# Mutational analysis of a nanobody designed against a RelE/ParE family toxin

The target is a type II toxin-antitoxin system RelE/ParE family toxin from Streptomycetaceae.

Target sequence: MRYGVVVEELAVEVMAELPSDQARKEVLALIESVRMDPRAWPDVRDPGAWEEIREAFGRRCWIQYMPHAGAIEVREIGWAG

Starting nanobody, numbered sequentially along the chain: QVQLVESGGGLVQPGGSLRLSCAASGFIYLGTILGWFRQDPGKEREFVAALEVLSGDTAYADSVKGRFTISRDNAKNTLYLQMNNPKPEDTAVYYCARGDVRSITSFPGNVEYWGQGTQVTVSS

The two are predicted to dock like this:
């Protein structure tokens, strides 16, 4: 799968606004780990919601993402460092 | 759908400056790379600069390093090439380019989408 990860436009903006190249590398590493095992993190969707939403954590960052067949969609990115 | 539209070309004096823009649409994937190439008539397109969207990593051809800067507007999905201290040999048609190839070093040989080009002329 040449794509495997799509990043929602507001999350792309967060990537660009991260404070350093190291911060971007840490978020990308978290995204890659989730791509390799998309269901390693719990489903955190609101009760009654249709769409699976999971939240993954790195040392200083997190992402919210939706797993799809053969891919993930990154919806939200946060940085705590 | 990916679309790439260049603007900002024109006539510039040696030692001056010019900024090219590329309006770039399309989904951003892990490994999406945007860049600039240039071409003289009758020659092959020459790599100028590239930027990996998510990481911010950049690469430059040796001939432009230190004079040209690639950047992207974080809110507008617009790629820029800032051309400082241009020389007559920088005269060319400049093309915006995209590849979803995960490696900035392999990008020049793996471009998937091209713009239509904008002419830059550096007076001699």
């Amino acid at each position: 799968m040449r794509y495997g990860v799509v990043v929602e436009e507001l999350a792309v903006e967060v990537m660009a606004e991260l404070p350093s190249d190291q911060a971007r590398k840490e978020v990308l590493a978290l995204i890659e780990s989730v791509r390799m095992d998309p269901r390693a993190w719990p489903d955190v969707r609101d009760p009654g919601a249709w769409e699976e939403i999971r939240e993954a954590f790195g040392r200083r960052c997190w992402i919210q993402y939706m797993p799809h067949a053969g891919a993930i969609e990154v919806r939200e990115i946060g940085w705590a460092g | 759908q990916v679309q790439l539209v260049e603007s900002g070309g024109g006539l510039v004096q040696p030692g001056g400056s010019l900024r090219l823009s590329c309006a770039a649409s399309g989904f951003i994937y892990l490994g999406t790379i945007l860049g600039w190439f240039r071409q003289d008539p009758g020659k092959e397109r020459e790599f100028v600069a590239a930027l990996e969207v998510l990481s911010g990593d950049t690469a430059y051809a040796d001939s432009v390093k230190g004079r040209f800067t690639i950047s992207r507007d974080n809110a507008k999905n617009t790629l820029y090439l800032q051309m400082n201290n241009p020389k007559p040999e920088d005269t060319a048609v400049y093309y915006c380019a995209r590849g979803d190839v995960r490696s900035i070093t392999s990008f020049p040989g793996n471009v998937e989408y091209w713009g239509q080009g904008t002419q830059v002329t550096v007076s001699s």

All structures and effects described here are computed predictions, and no binding was measured.

## 1. L30V + T105R

For the binder carrying L30V + T105R, predicted association is strongly disfavored relative to the parent sequence, here the starting design. In the parent, CDR1 residue Leu30 packs against the target's Val5 and shares a backbone hydrogen bond with it, while Thr105 in CDR3 has no steady contact. The variant cannot be placed reliably on the target, and neither mutation can be blamed individually.

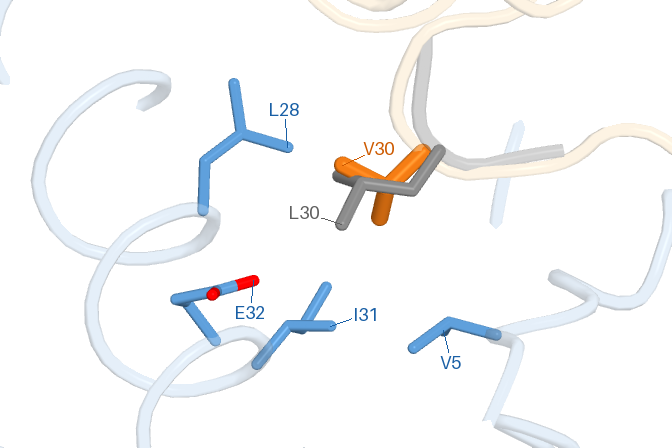
L30V is shown near target Val5 and Leu28, with the old side chain gray, the new one orange and target residues blue. Only one of the repeated predictions is pictured each time, with dashes for its possible hydrogen bonds; the description keeps to bonds found in a majority of the models.

## 2. I28P + Y29H

Carrying I28P + Y29H, the nanobody is predicted to bind far more weakly than the parent sequence. In CDR1, Ile28 normally hydrogen-bonds to the backbone of target Val7 and touches Val12, while Tyr29 rests on target Tyr3 and Val6. Proline lacks an amide hydrogen and histidine offers less nonpolar surface, so either could explain why no convincing complex emerges.

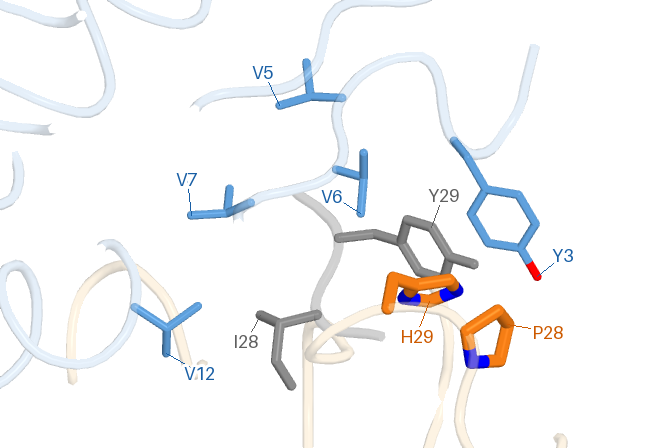
I28P + Y29H is overlaid on the parent pose beside target Tyr3, Val6, Val7 and Val12.

## 3. F27L + D100L

With F27L + D100L, predicted binding is greatly weakened relative to the parent sequence. The parent's Phe27 (CDR1) lies against target Val6, and its Asp100 (CDR3) against target Tyr3. The variant has no well-defined binding mode. Losing the broad aromatic face over Val6 is a plausible cause, although the two mutations are not separated.

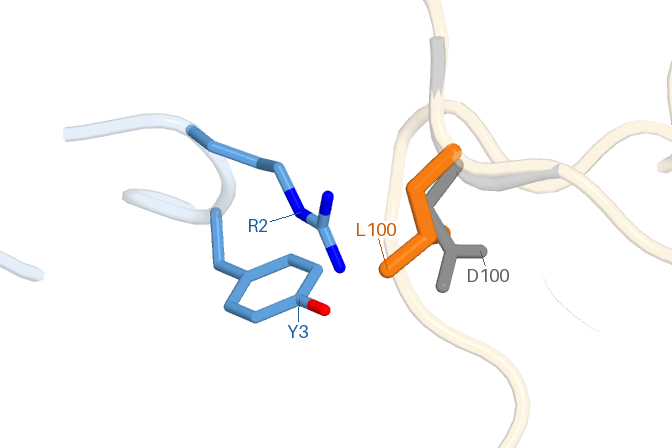
D100L is overlaid on the parent pose near target Arg2 and Tyr3.

## 4. Y29V + D100V

For Y29V + D100V, modelled association is much less favorable than for the parent sequence. Both replaced residues contact the target's Tyr3, and Tyr29 also covers Val6. A short, branched valine probably cannot span the surface that the tyrosine ring does, which may be why the variant finds no dependable position.

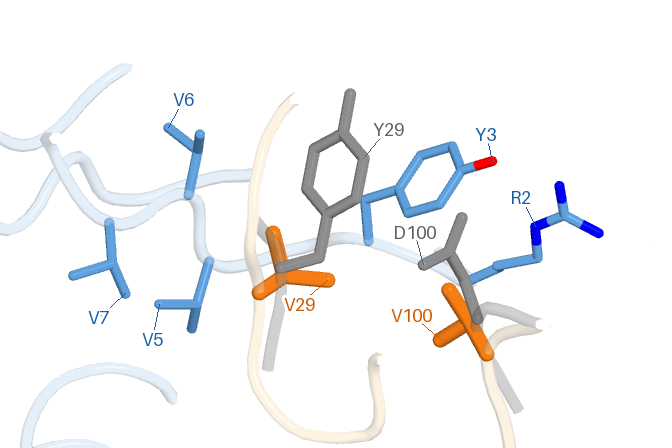
Y29V + D100V is overlaid on the parent pose near target Tyr3 and Val6.

## 5. L30V + R102S

Carrying L30V + R102S, the binder is predicted to be about as strong as the parent sequence, which is retained. Val30 preserves the backbone bond and packing with target Val5 and also touches target Leu28. In CDR3, Ser102 removes a positive charge from near the target's Arg35 but makes no steady contact, and the binder's Asp100 loses Tyr3. These changes may offset one another. Valine at position 30 can evidently fit the interface, despite step 1.

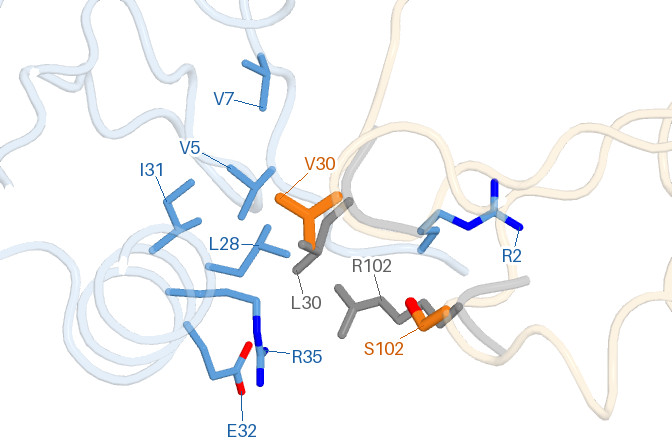
L30V + R102S is shown with target Val5, Leu28 and Arg35.

## 6. Y29F + L30R

With Y29F + L30R, computed binding falls far below that of the parent sequence, and the complex becomes uncertain. Phe29 retains the ring that meets target Tyr3 and Val6, losing only a hydroxyl. Arg30 is the likelier liability, since it puts a long, charged side chain where leucine packed against the nonpolar Val5 of the target.

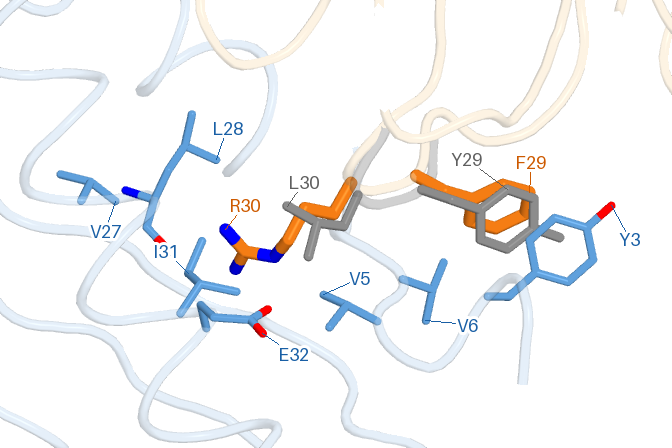
Y29F + L30R is overlaid on the parent pose near target Tyr3, Val5, Val6 and Leu28.

## 7. I28K + L54W

For the binder carrying I28K + L54W, predicted association is heavily disfavored relative to the parent sequence. Leu54, in CDR2, normally nestles among target Val7, Val12, Met15 and Leu28, a hydrophobic patch that Ile28 also touches at Val12. Lysine brings charge to this patch and tryptophan considerable bulk. Either could account for the absence of a credible complex.

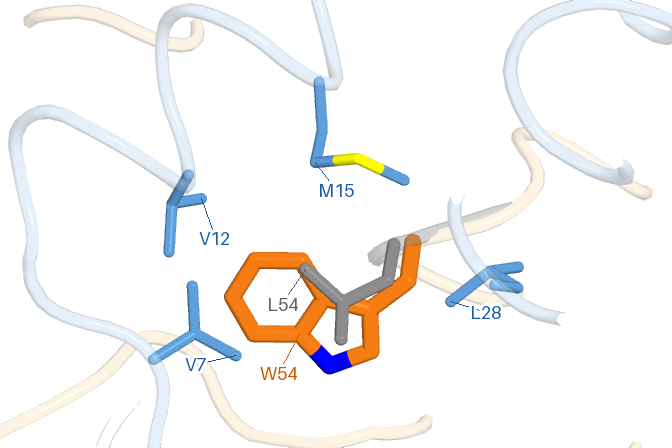
L54W is overlaid on the parent pose among target Val7, Val12, Met15 and Leu28.

## 8. F27L + L54W

Carrying F27L + L54W, the nanobody is expected to be a much weaker binder than the parent sequence. Its placement is unresolved, with the Phe27 ring gone from target Val6 and a larger residue at the Leu54 patch. Each mutation has now fared poorly with two different partners, which casts suspicion on both without isolating either.

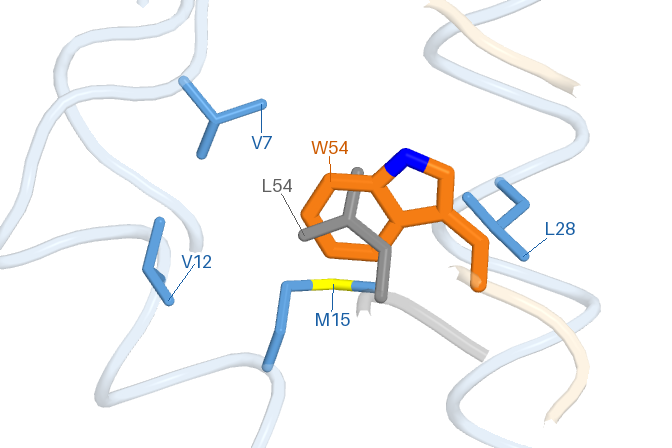
L54W is shown with target Val7, Val12, Met15 and Leu28.

## 9. L54I + E112W

With L54I + E112W, predicted binding is sharply weakened relative to the parent sequence, and no reliable arrangement remains. Isoleucine is as hydrophobic as Leu54 but branches closer to the backbone, so it may fit the target's patch less well. Tryptophan also removes the salt bridge between Glu112 in CDR3 and target Arg2, an equally possible explanation.

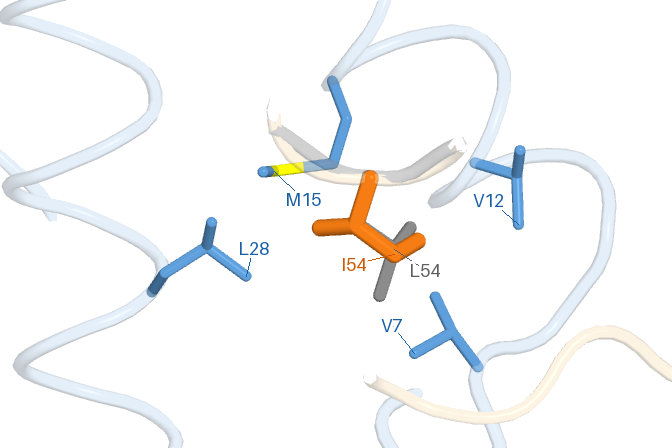
L54I is overlaid on the parent pose among target Val7, Val12, Met15 and Leu28.

## 10. G56L + D100L

For G56L + D100L, predicted association is favored over that of the parent sequence, and this variant becomes the new parent. Gly56 in CDR2 only grazes target Arg24, whereas Leu56 packs against it, presumably along the aliphatic part of the side chain. Leu100 reaches target Met1, Arg2 and Tyr3, where aspartate met only Tyr3. Added nonpolar contact at either site may explain the gain. The acceptance of Leu100 also points toward F27L as the problem in step 3.

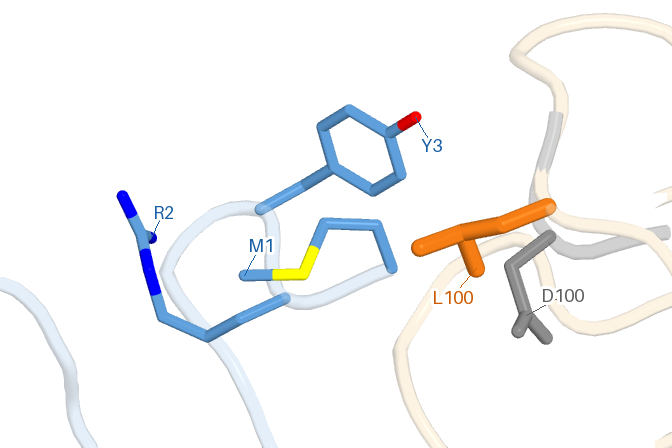
D100L is shown beside target Met1, Arg2 and Tyr3.

## 11. S55L + L56R

Carrying S55L + L56R, the binder is predicted to be far weaker than the new parent sequence. Both CDR2 positions engage target Arg24, Ser55 through a backbone hydrogen bond and Leu56 through packing. A bulkier residue 55 might displace that backbone, and Arg56 could repel the target arginine. The model settles on no clear complex.

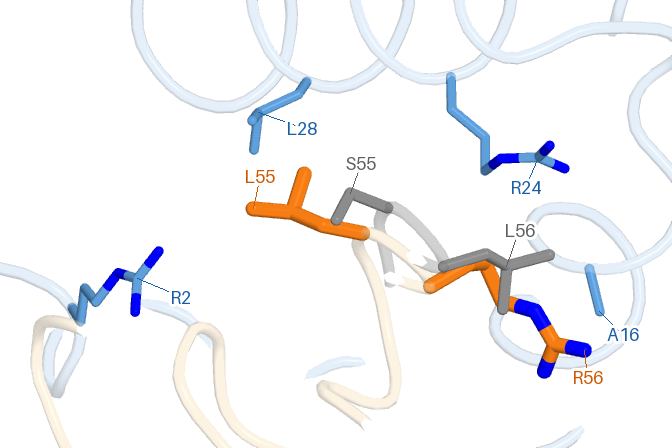
S55L + L56R is shown with target Ala16, Arg24 and Leu28.

## 12. F27Y + L56Y

With F27Y + L56Y, modelled binding drops steeply relative to the parent sequence, leaving the orientation in doubt. Tyr27 adds a hydroxyl to the ring packed on target Val6, and Tyr56 replaces the leucine against target Arg24 with a larger, more rigid group. Either site may lack room. If position 27 is responsible, aromaticity alone is insufficient there.

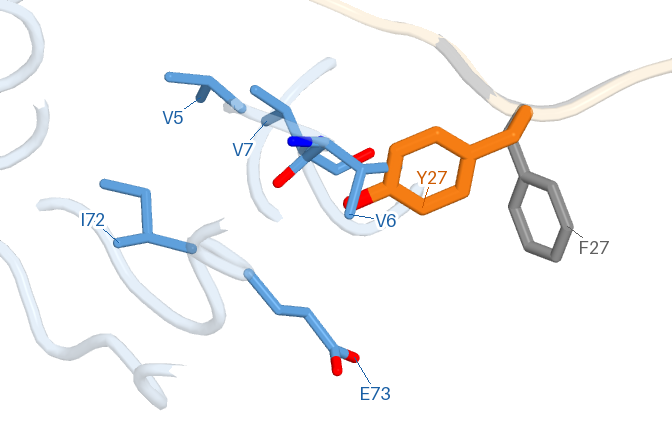
F27Y is overlaid on the parent pose near target Val6, Ile72 and Glu73.

## 13. V101A + T105R

For the binder carrying V101A + T105R, computed association is more favorable than for the parent sequence, and both mutations are carried forward. Neither CDR3 position touches the target steadily before or after, and the binder's Leu100 loses its packing on Tyr3. The contacts therefore do not explain the gain, which may arise from loop conformation. T105R, part of the rejected pair in step 1, is acceptable in this setting.

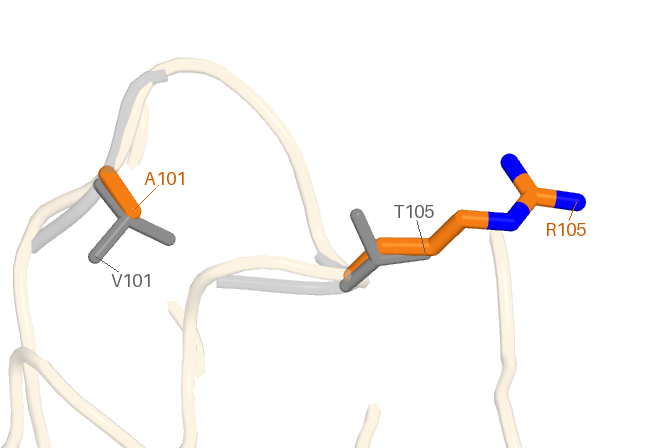
V101A + T105R is shown with no target residue close enough to be drawn.

## 14. L30V + R102P

Carrying L30V + R102P, the nanobody is predicted to bind more strongly than the parent sequence and replaces it. Val30 keeps leucine's backbone bond and packing with target Val5. Arg102, by now resting on target Met1, gives way to a proline with no steady contact. Since neither position gains a contact, a stiffer CDR3 is one possible explanation. The neutral result of L30V + R102S suggests a role for proline, but comes from a different parent.

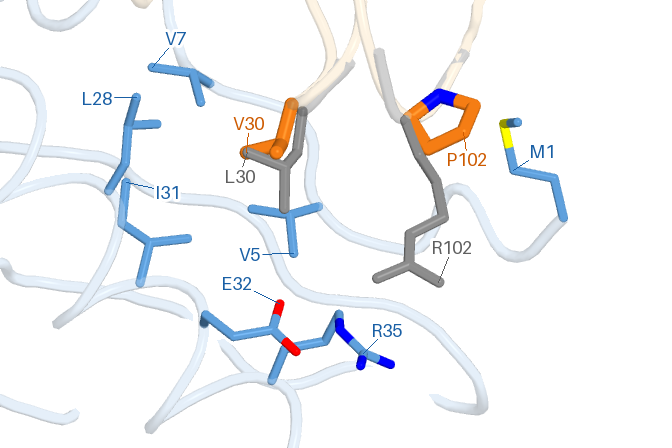
L30V + R102P is shown with target Met1, Val5, Leu28 and Arg35.

## 15. I28V + L54R

With I28V + L54R, predicted binding is severely weakened relative to the parent sequence, and no trustworthy complex is obtained. Val28 shortens the side chain that reaches target Val12. Arg54 brings a charge among target Val7, Val12, Met15 and Leu28, where shedding its water would be costly, making it the more likely cause.

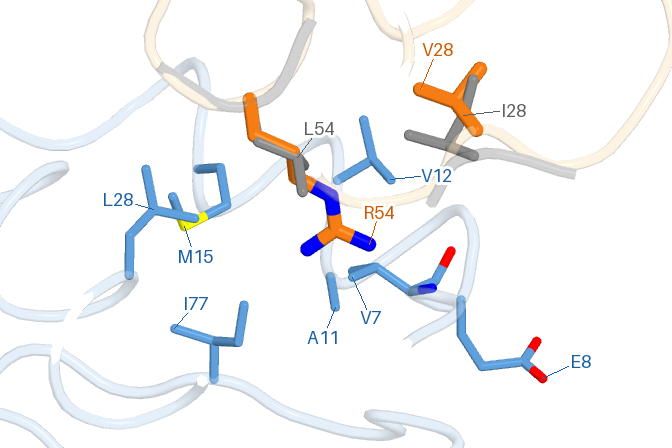
I28V + L54R is overlaid on the parent pose near target Val7, Val12, Met15 and Leu28.

## 16. I28L + L100N

For I28L + L100N, predicted association is strongly disfavored relative to the parent sequence. The binder's Leu28 nevertheless keeps the backbone bond to target Val7 and the packing on Val12, while position 100 has no steady contact as either leucine or asparagine. The contacts leave the loss unexplained, although altered CDR1 packing or CDR3 shape could contribute.

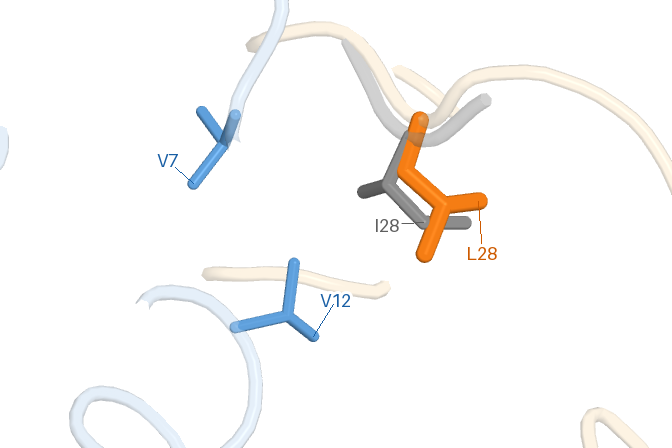
I28L is shown beside target Val7 and Val12.

## The resulting design and the preferences of the target

The best design comes from step 14 and carries L30V + G56L + D100L + V101A + R102P + T105R. Its interface is modelled with confidence, and its predicted binding is far better than that of the starting nanobody.

Final sequence: QVQLVESGGGLVQPGGSLRLSCAASGFIYVGTILGWFRQDPGKEREFVAALEVLSLDTAYADSVKGRFTISRDNAKNTLYLQMNNPKPEDTAVYYCARGLAPSIRSFPGNVEYWGQGTQVTVSS

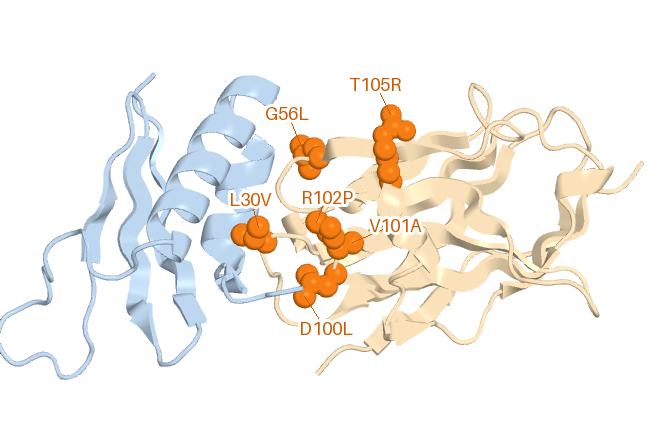
The final complex is shown with the target pale blue, the binder pale orange and the side chains that differ from the start as orange spheres.

The predictions favor a CDR1 that lies along the target's Val5–Val7 strand, with backbone hydrogen bonds from binder positions 28 and 30 and largely nonpolar side chains. They favor Phe27 on Val6, Ile28 on Val12, Tyr29 on Val5 and Val6, and valine or leucine at position 30 on Val5. In CDR2, they favor Leu54 in the hydrophobic patch between the target's strand and helices, with the Ser55 backbone and Leu56 side chain engaging Arg24. Framework residue Asn77 adds a hydrogen bond to target Glu9. CDR3 makes no steady contact in the final model and has room for change, though its sequence may matter indirectly.

Every variant altering positions 27, 28, 29 or 54 is predicted to bind much worse, even with conservative replacements. Because all mutations are paired, these preferences remain inferences. The predictions favor preserving those four residues and avoiding proline in the paired CDR1 backbone, charge or extra bulk on the hydrophobic patch, and positive charge beside the target's Arg24.